The target is a 4Fe-4S ferredoxin-type domain-containing protein from Flavobacteriales.

Target sequence (residues cited without a prefix): MFIISFQRKKCIGCNYCIESSPLHFKMSKTDGKSFLLNSIKKKNFYILKTNNYFTYLKCKIASTICPVNIIKLFYINCFIKN

Starting antibody Fv (heavy chain H: and light chain L:, each numbered sequentially): VH: QVQLVQSGAEVKKPGSSVKVSCKASGGTLDLVRLSWVRQAPGQGLEYLGYIFPPTLSTNYNEKFKGRVTITADKSTSTAYMELSSLRSEDTAVYYCARQPPPPRYGKTGEFVWGQGTMVTVSS VL: DVVMTQSPLSLPVTLGQPASISCRSSQSVQVSPDLIFLNWFQQRPGQSPRRLIYKASNRDSGVPDRFSGSGSGTDFTLKISRVEAEDVGVYYCMQDRKPPHTFGQGTKLEIK

This is the structural model for those sequences.
Amino acid sequence: MFIISFQRKKCIGCNYCIESSPLHFKMSKTDGKSFLLNSIKKKNFYILKTNNYFTYLKCKIASTICPVNIIKLFYINCFIKN
Amino acid sequence: QVQLVQSGAEVKKPGSSVKVSCKASGGTLDLVRLSWVRQAPGQGLEYLGYIFPPTLSTNYNEKFKGRVTITADKSTSTAYMELSSLRSEDTAVYYCARQPPPPRYGKTGEFVWGQGTMVTVSS
Amino acid sequence: DVVMTQSPLSLPVTLGQPASISCRSSQSVQVSPDLIFLNWFQQRPGQSPRRLIYKASNRDSGVPDRFSGSGSGTDFTLKISRVEAEDVGVYYCMQDRKPPHTFGQGTKLEIK
């Protein structure tokens, strides 16, 4: 399972993530910042959980180009004892 | 080194359209914006918009929204800027430019300009 | 839009003397101490522009060390420590923090 984490509060509105991954990031007209589609807010982060490898690849491009480095990707191993 | 070569000068009548090409060689256009900037005779630089070639996503200066269209062909490493409904005040040199993102660490990528394309709009 | 205002617009300088060009933005173009969306370009007569400075103070490749950039937030300066004949041209600041990217009006540097 892949997790995409987005610390929206630190977004600078540069549009790099939106243009590099337009299926997953959109611009908010309210504050000019990006938001991660289909994510859930948990404290200061927006979290998207997915098993879709193409979603992971597209969000990796956005993570690489983000000048403030606020888009993080994690892989969670589903083999848990409990 | 990345080089940008633009199409030749054009003379156009008011109300027509112009399409300027910009071909990249000696490098890739991955993870960079390809921007279009114009300069009227004796005037400063004016930004038109950009395309992000990996996804073909565009962003336009609202001043030109509805008249400017920026496209790219990845197979030929060529971008295009089309300006419609031309007026005499659109007479300018049109530049394409390879605009790298600001680096998080280390040195920047190359910021490269094309040679410019003179577009003259006269009746 | 972020408005970029340069001063002076015309700058006659004696060869070998220093030159200083100011650029002010209507909104901050700085995000952090290390992330500043301010660039300087040189356009020699009859040529395409060339980037001199990125991130307010970093010289681009092949730019002589007599060119230096400084400033923060909304106030920036390009300095030439000793003007040479090849420095004749127009200098532009440009912000790339927020589209549309915008340029200053330009500063024409001339030898008097």
């Amino acid at each position: 399972m892949f997790i995409i984490s987005f610390q929206r509060k630190k977004c600078i509105g540069c549009n790099y993530c939106i243009e590099s991954s337009p299926l997953h990031f959109k611009m908010s007209k309210t504050d000019g910042k990006s938001f991660l589609l289909n994510s859930i807010k948990k404290k200061n982060f927006y979290i998207l959980k997915t098993n879709n490898y193409f979603t992971y690849l597209k969000c990796k491009i956005a993570s690489t180009i983000c000048p403030v480095n606020i888009i993080k990707l994690f892989y969670i191993n589903c083999f848990i004892k409990n | 080194q990345v080089q940008l070569v633009q199409s030749g000068a054009e003379v156009k009548k008011p109300g027509s359209s112009v399409k300027v090409s910009c071909k990249a060689s000696g490098g890739t256009l991955d993870l960079v914006r390809l921007s279009w900037v114009r300069q009227a005779p004796g005037q400063g630089l004016e930004y038109l918009g950009y395309i992000f070639p990996p996804t073909l996503s565009t962003n336009y200066n609202e001043k030109f929204k509805g008249r400017v269209t920026i496209t790219a062909d990845k197979s030929t490493s060529t971008a295009y800027m089309e300006l419609s409904s031309l007026r005499s005040e659109d007479t300018a040199v049109y530049y394409c430019a390879r605009q790298p993102p600001p680096p998080r660490y280390g040195k920047t990528g190359e910021f490269v300009w094309g040679q410019g394309t003179m577009v003259t709009v006269s009746s | 839009d972020v408005v970029m205002t340069q001063s002076p617009l015309s700058l006659p300088v004696t060869l070998g003397q220093p030159a200083s060009i100011s650029c002010r933005s209507s909104q901050s173009v700085q995000v952090s101490p290390d992330l500043i969306f301010l660039n300087w370009f040189q356009q020699r007569p009859g040529q395409s522009p060339r980037r001199l400075i990125y991130k307010a103070s970093n010289r681009d490749s092949g730019v002589p060390d007599r060119f230096s950039g400084s400033g923060s937030g909304t106030d920036f300066t390009l300095k030439i420590s000793r003007v040479e004949a090849e420095d004749v041209g127009v200098y532009y600041c440009m912000q790339d923090r927020k589209p549309p990217h915008t340029f200053g009006q330009g500063t024409k540097l001339e030898i008097k």

All structures and binding outcomes here are computed predictions, with no experiments behind them.

## Mutant 1

Does H:F52D/L:R97K show enhanced predicted affinity over the starting design, our first incumbent?

No, it is greatly diminished. H:F52 in CDR-H2 rests against target residues E19, S20 and I65, while L:R97 in CDR-L3 only grazes I12, G13 and C14. The mutant cannot be placed reliably on the target. Putting a negative charge beside E19 in place of an aromatic ring is a plausible cause, though the light-chain swap may contribute.

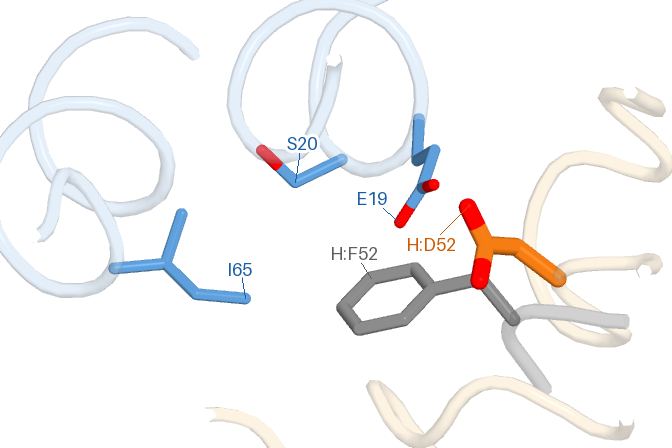
H:F52D beside target E19, S20 and I65, with the old side chain gray, the new one orange and the target's residues blue. These views use one predicted model apiece and draw its polar contacts as dashes; the text goes by what most predictions agree on, which may be fewer bonds.

## Mutant 2

Would H:F52G leave the antibody binding any differently from the incumbent?

Yes, it is predicted to bind more weakly. Glycine removes the ring that meets E19, S20 and I65, and the docking becomes uncertain. Since no charge is introduced, this suggests that the ring's packing matters in itself, although glycine may also loosen the loop.

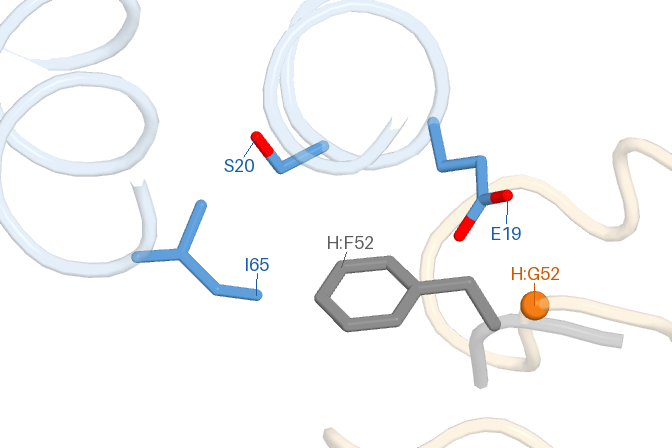
H:F52G with target E19, S20 and I65.

## Mutant 3

Can you tell whether H:R104L/L:F37H loses or gains affinity relative to the incumbent?

It loses predicted affinity. H:R104 in CDR-H3 hydrogen-bonds to N69 and to the backbone of S63, T64 and C66, and leans on P67 and N69. L:F37 in CDR-L1 covers the nonpolar I12 and P67. Leucine cannot make those hydrogen bonds, and histidine is smaller and more polar than phenylalanine. No dependable complex emerges, and either swap could be responsible.

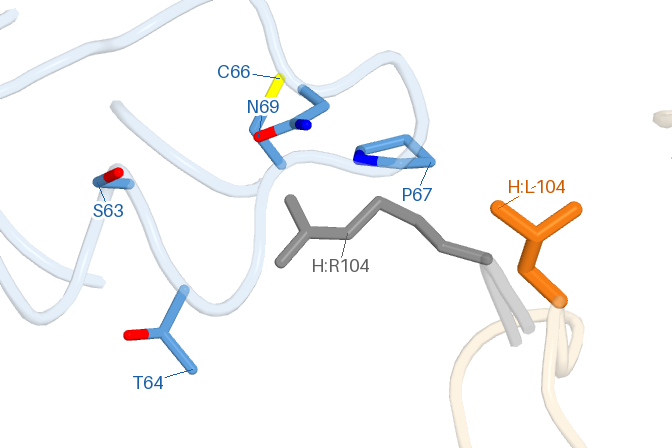
H:R104L laid onto the earlier design's pose, with target S63, T64, C66, P67 and N69.

## Mutant 4

Does L:H101Y show enhanced affinity over the incumbent?

No, the predicted affinity is comparable. L:H101 in CDR-L3 has no lasting contact with the target, and the longer tyrosine only brushes Y16. So light a touch apparently adds little, and the swap is not kept.

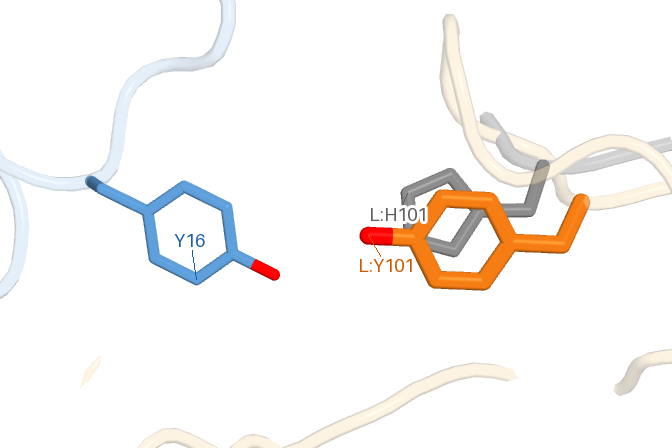
L:H101Y with target Y16.

## Mutant 5

Would H:P53L/H:Y105N change how well the antibody binds?

Yes, modelled binding is weaker than the incumbent's. Neither H:P53 in CDR-H2 nor H:Y105 in CDR-H3 steadily touches the target, so lost contacts do not explain why the mutant's placement becomes uncertain. One or both may help shape the binding loops.

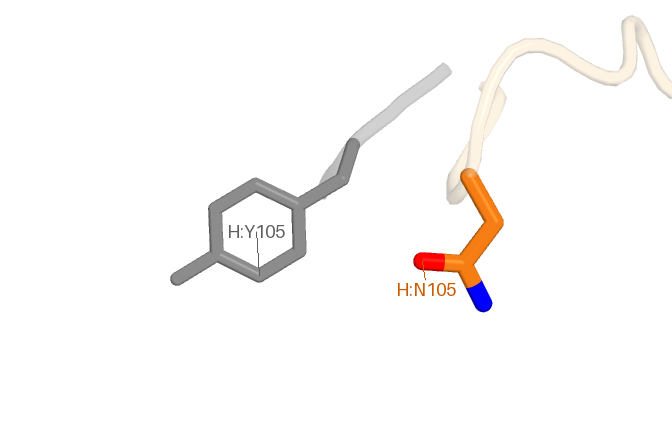
H:Y105N laid onto the earlier design's pose, with no target residue near enough to draw.

## Mutant 6

Does H:P102Q lose or gain affinity relative to the incumbent?

It loses a great deal of predicted affinity. H:P102 only skims Y16, yet with glutamine there the antibody finds no convincing fit. The residue lies within a run of prolines in CDR-H3. Proline restricts the backbone, so its value here may lie in holding the loop in shape.

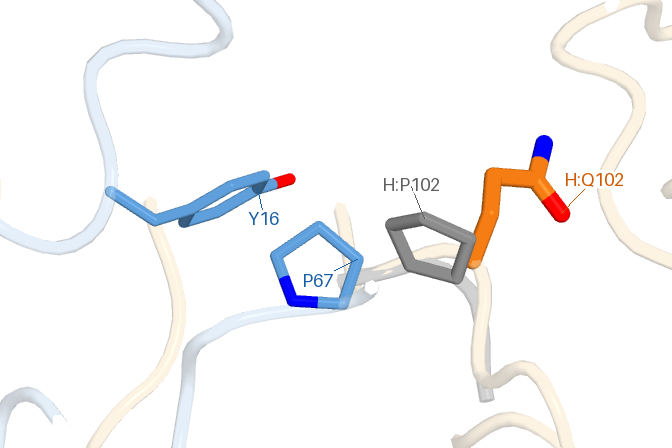
H:P102Q laid onto the earlier design's pose, with target Y16 and P67.

## Mutant 7

Is affinity enhanced over the incumbent by H:P53F?

No, it is computed to be comparable, and the starting design stays. Neither proline nor phenylalanine engages the target from this CDR-H2 position. Proline therefore seems dispensable here, which casts some suspicion on H:Y105N in mutant 5, though leucine need not behave like phenylalanine.

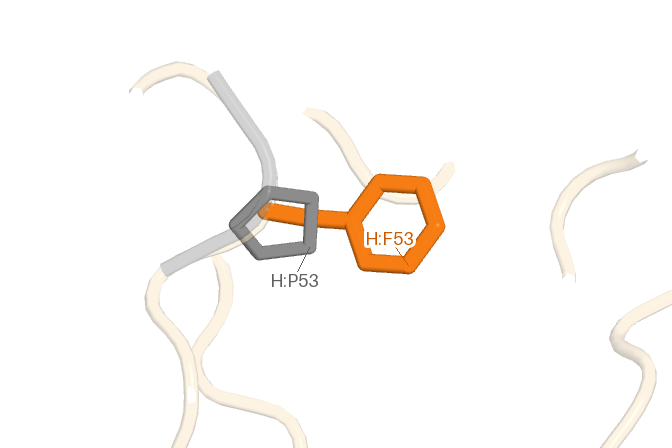
H:P53F, with no target residue near enough to draw.

## Mutant 8

Would H:P54L leave the antibody binding any differently from the incumbent?

Yes, it is predicted to bind more strongly. H:P54 in CDR-H2 makes no sustained contact, whereas leucine just reaches I61 on a target helix. Two aliphatic side chains suit each other, but the contact is faint, so a freer backbone may also help. H:P54L is carried forward in the new incumbent.

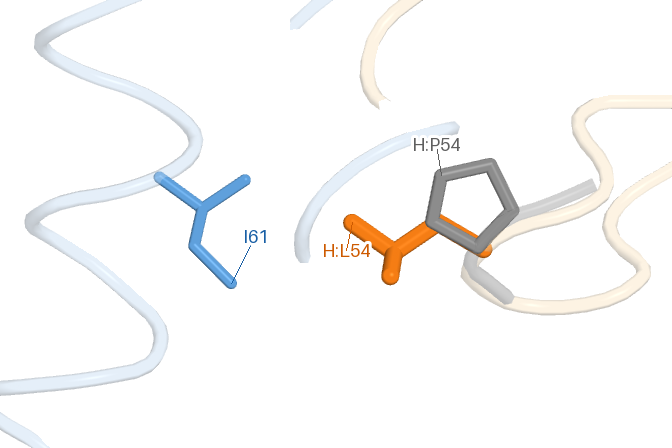
H:P54L with target I61.

## Mutant 9

Would you expect H:S57T to lose or gain affinity relative to this incumbent?

The prediction shows neither gain nor loss. H:S57 in CDR-H2 lies against E19. Threonine preserves that contact, reaches P22 and adds a hydrogen bond to the E19 backbone. The additions bring no clear benefit, perhaps because the hydroxyl must give up bonds to water in exchange. Serine stays.

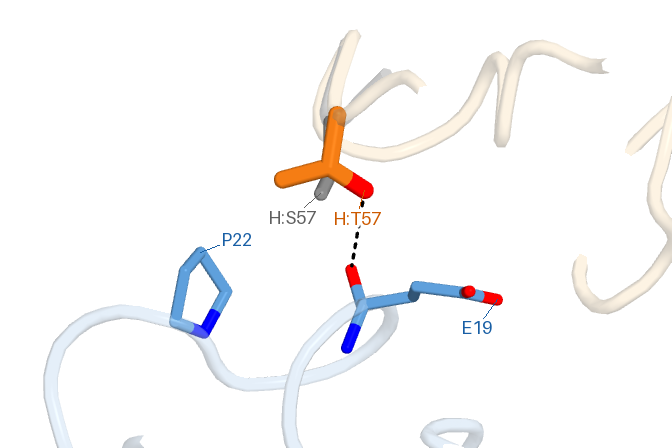
H:S57T with target E19 and P22.

## Mutant 10

Does H:F52K/H:P101I show enhanced affinity over the incumbent?

No, predicted affinity is sharply diminished. The swaps replace both the ring lying across E19, S20 and I65 and a CDR-H3 proline nestled against Y16 and I65, leaving no trustworthy binding geometry. Lysine might seem a natural partner for E19, but it is a poor substitute for a broad nonpolar face. That reading fits the other H:F52 mutants, although H:P101I may share the blame.

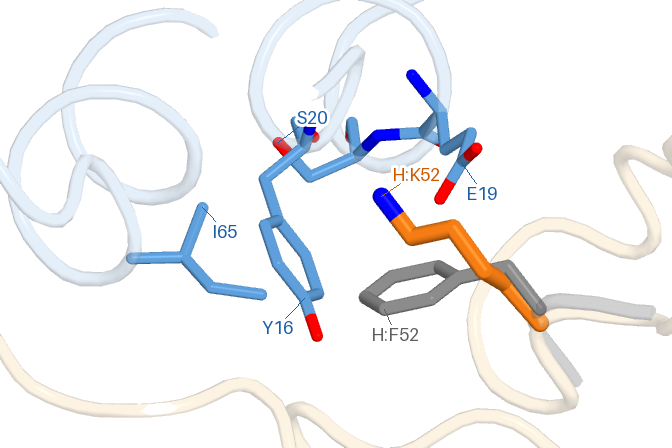
H:F52K laid onto the earlier design's pose, with target Y16, E19, S20 and I65.

## Mutant 11

Would H:S57I make the antibody bind any differently from the incumbent?

Yes, modelled binding is stronger. Where serine meets only E19, isoleucine lies against E19 and P22, and nearby H:T55 now also presses on E19. Threonine reaches the same residues without a gain, so the advantage probably comes from a larger, wholly nonpolar surface facing the P22 ring and the carbon stem of E19. H:S57I joins H:P54L in the incumbent.

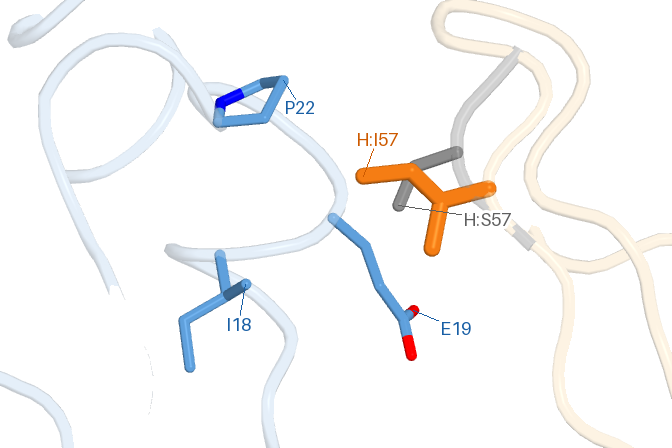
H:S57I with target I18, E19 and P22.

## Mutant 12

Can you tell whether H:R33I loses or gains affinity relative to the incumbent?

It suffers a large predicted loss. H:R33 in CDR-H1 forms a salt bridge with E19, hydrogen-bonds to Y16 and the C14 backbone, and lies along Y16. Isoleucine can supply none of the polar interactions, and the complex is no longer well defined. The side chain that helps at H:57 seems ill suited to a site built on charge and hydrogen bonds.

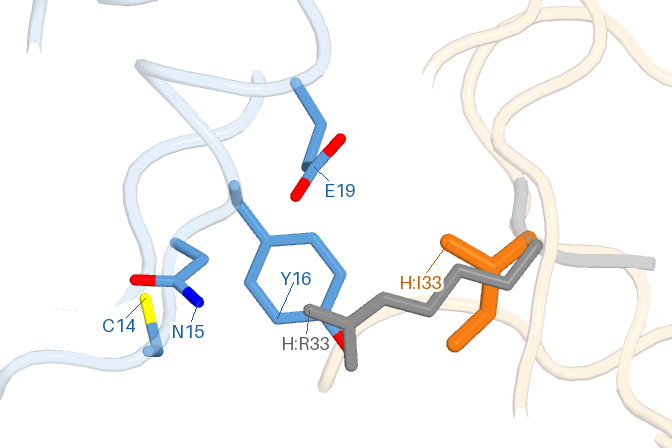
H:R33I with target C14, N15, Y16 and E19.

## Mutant 13

Does H:R104L/L:P99K show enhanced affinity over the incumbent?

Yes, predicted affinity is enhanced. H:L104 has no stable contact, giving up the arginine's hydrogen bonds to the backbone of S63, T64 and C66 and its packing with P67 and N69. In CDR-L3, however, L:K99 forms a salt bridge with E19, where proline made no regular contact. CDR-H3 also gains packing, with H:P102 against Y16 and P67, and H:P103 against I65.

The new charge pair and closer prolines plausibly outweigh what is lost. H:R104L also appears in the poorer mutant 3, and neither swap is tested alone, so the credit belongs to the pair. Both enter the incumbent.

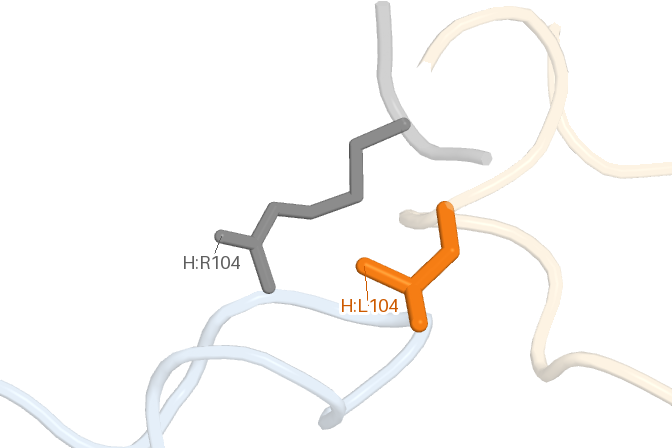
H:R104L with the old binder laid onto the new pose and no target residue near enough to draw.

## Mutant 14

Would H:R33K leave the antibody binding any differently from the incumbent?

Yes, it is expected to bind far more weakly. Lysine keeps the positive charge, yet the mutant has no reliable placement. Arginine's flat guanidinium group donates hydrogen bonds in several directions, which probably lets it hold C14, Y16 and E19 together as lysine's amine cannot.

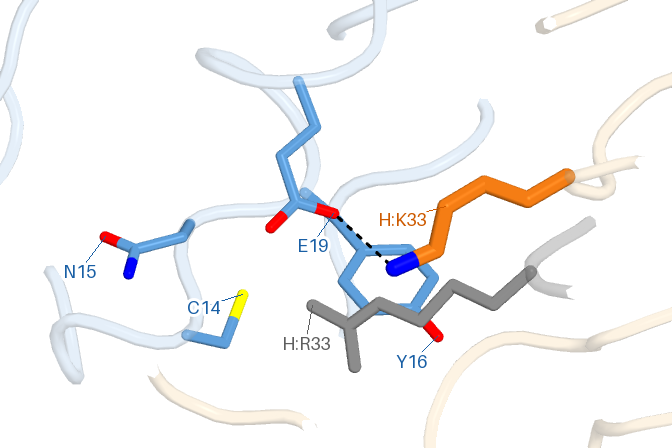
H:R33K with target C14, N15, Y16 and E19.

## Mutant 15

Does H:I57D lose or gain affinity relative to the incumbent?

It loses heavily in the prediction. The isoleucine that fits against E19 and P22 is gone, and no credible docking remains. Aspartate likely both repels E19 and resists burial against P22, which would explain why it fares so poorly where neutral serine and threonine are tolerated.

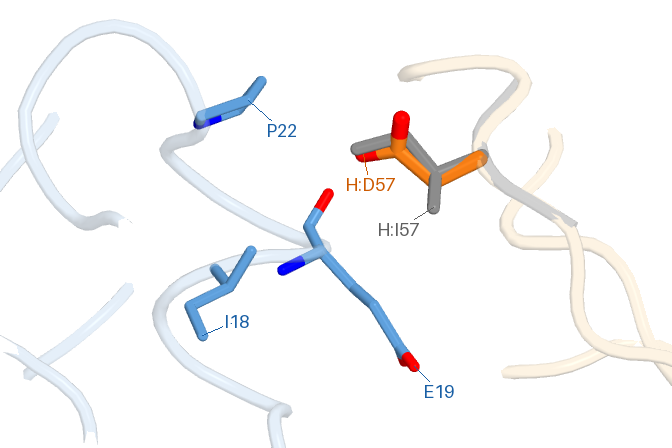
H:I57D laid onto the earlier design's pose, with target I18, E19 and P22.

## Mutant 16

Does H:I57V show enhanced affinity over the incumbent?

No, computed affinity is comparable. Valine maintains the contacts with E19 and P22, and L:K99 picks up a hydrogen bond to the C14 backbone. A slightly smaller branched hydrocarbon appears to serve about as well, and the incumbent keeps isoleucine.

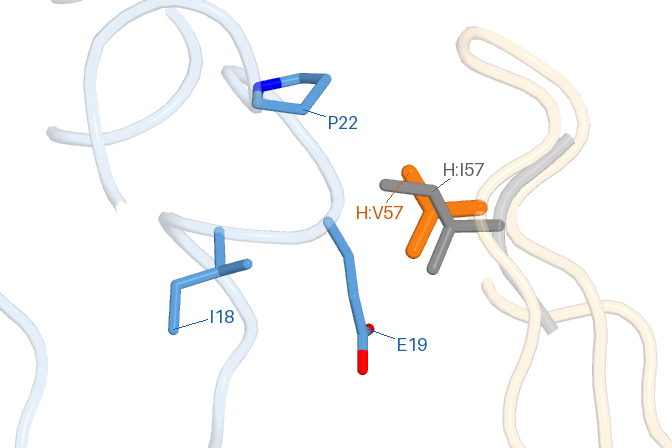
H:I57V with target I18, E19 and P22.

## What the target asks of a binder

The best design is mutant 13, which carries H:P54L/H:S57I/H:R104L/L:P99K. It is predicted to bind far better than the starting antibody, and its interface is modelled with confidence.

Its sequence: VH: QVQLVQSGAEVKKPGSSVKVSCKASGGTLDLVRLSWVRQAPGQGLEYLGYIFPLTLITNYNEKFKGRVTITADKSTSTAYMELSSLRSEDTAVYYCARQPPPPLYGKTGEFVWGQGTMVTVSS VL: DVVMTQSPLSLPVTLGQPASISCRSSQSVQVSPDLIFLNWFQQRPGQSPRRLIYKASNRDSGVPDRFSGSGSGTDFTLKISRVEAEDVGVYYCMQDRKKPHTFGQGTKLEIK

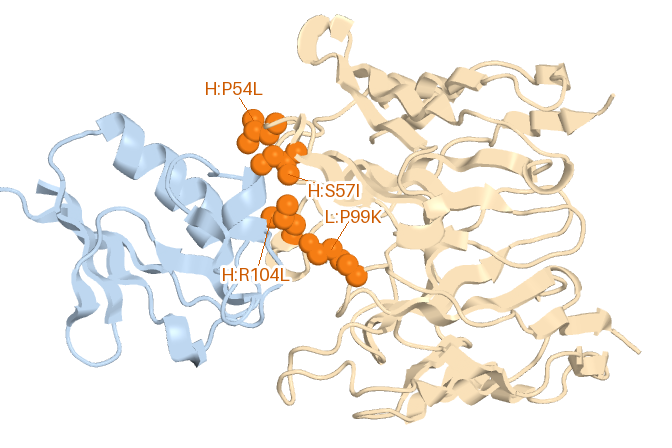
The whole final complex, with the target pale blue, the binder pale orange and the side chains that differ from the start as orange spheres.

The predictions favor a binder that surrounds target E19. H:R33 and L:K99 form salt bridges with it, H:Y50 hydrogen-bonds to it, and H:T55 bonds to its backbone. At H:33 they favor arginine specifically, since neither lysine nor isoleucine can stand in.

Around that polar center, they favor nonpolar packing: phenylalanine at H:52 against E19, S20 and I65, leucine at H:54 against I61, and isoleucine or valine at H:57 against E19 and P22. Prolines H:P101 to H:P103 cover Y16, I65 and P67, while H:104 can do without arginine, at least alongside L:K99. L:V31, L:L35 and L:F37 cover the patch formed by I12, P67 and V68, though none is tested alone.

The changes to avoid, by these predictions, are acidic side chains near E19, removal of the H:F52 ring, and replacement of the CDR-H3 prolines, most clearly H:P102.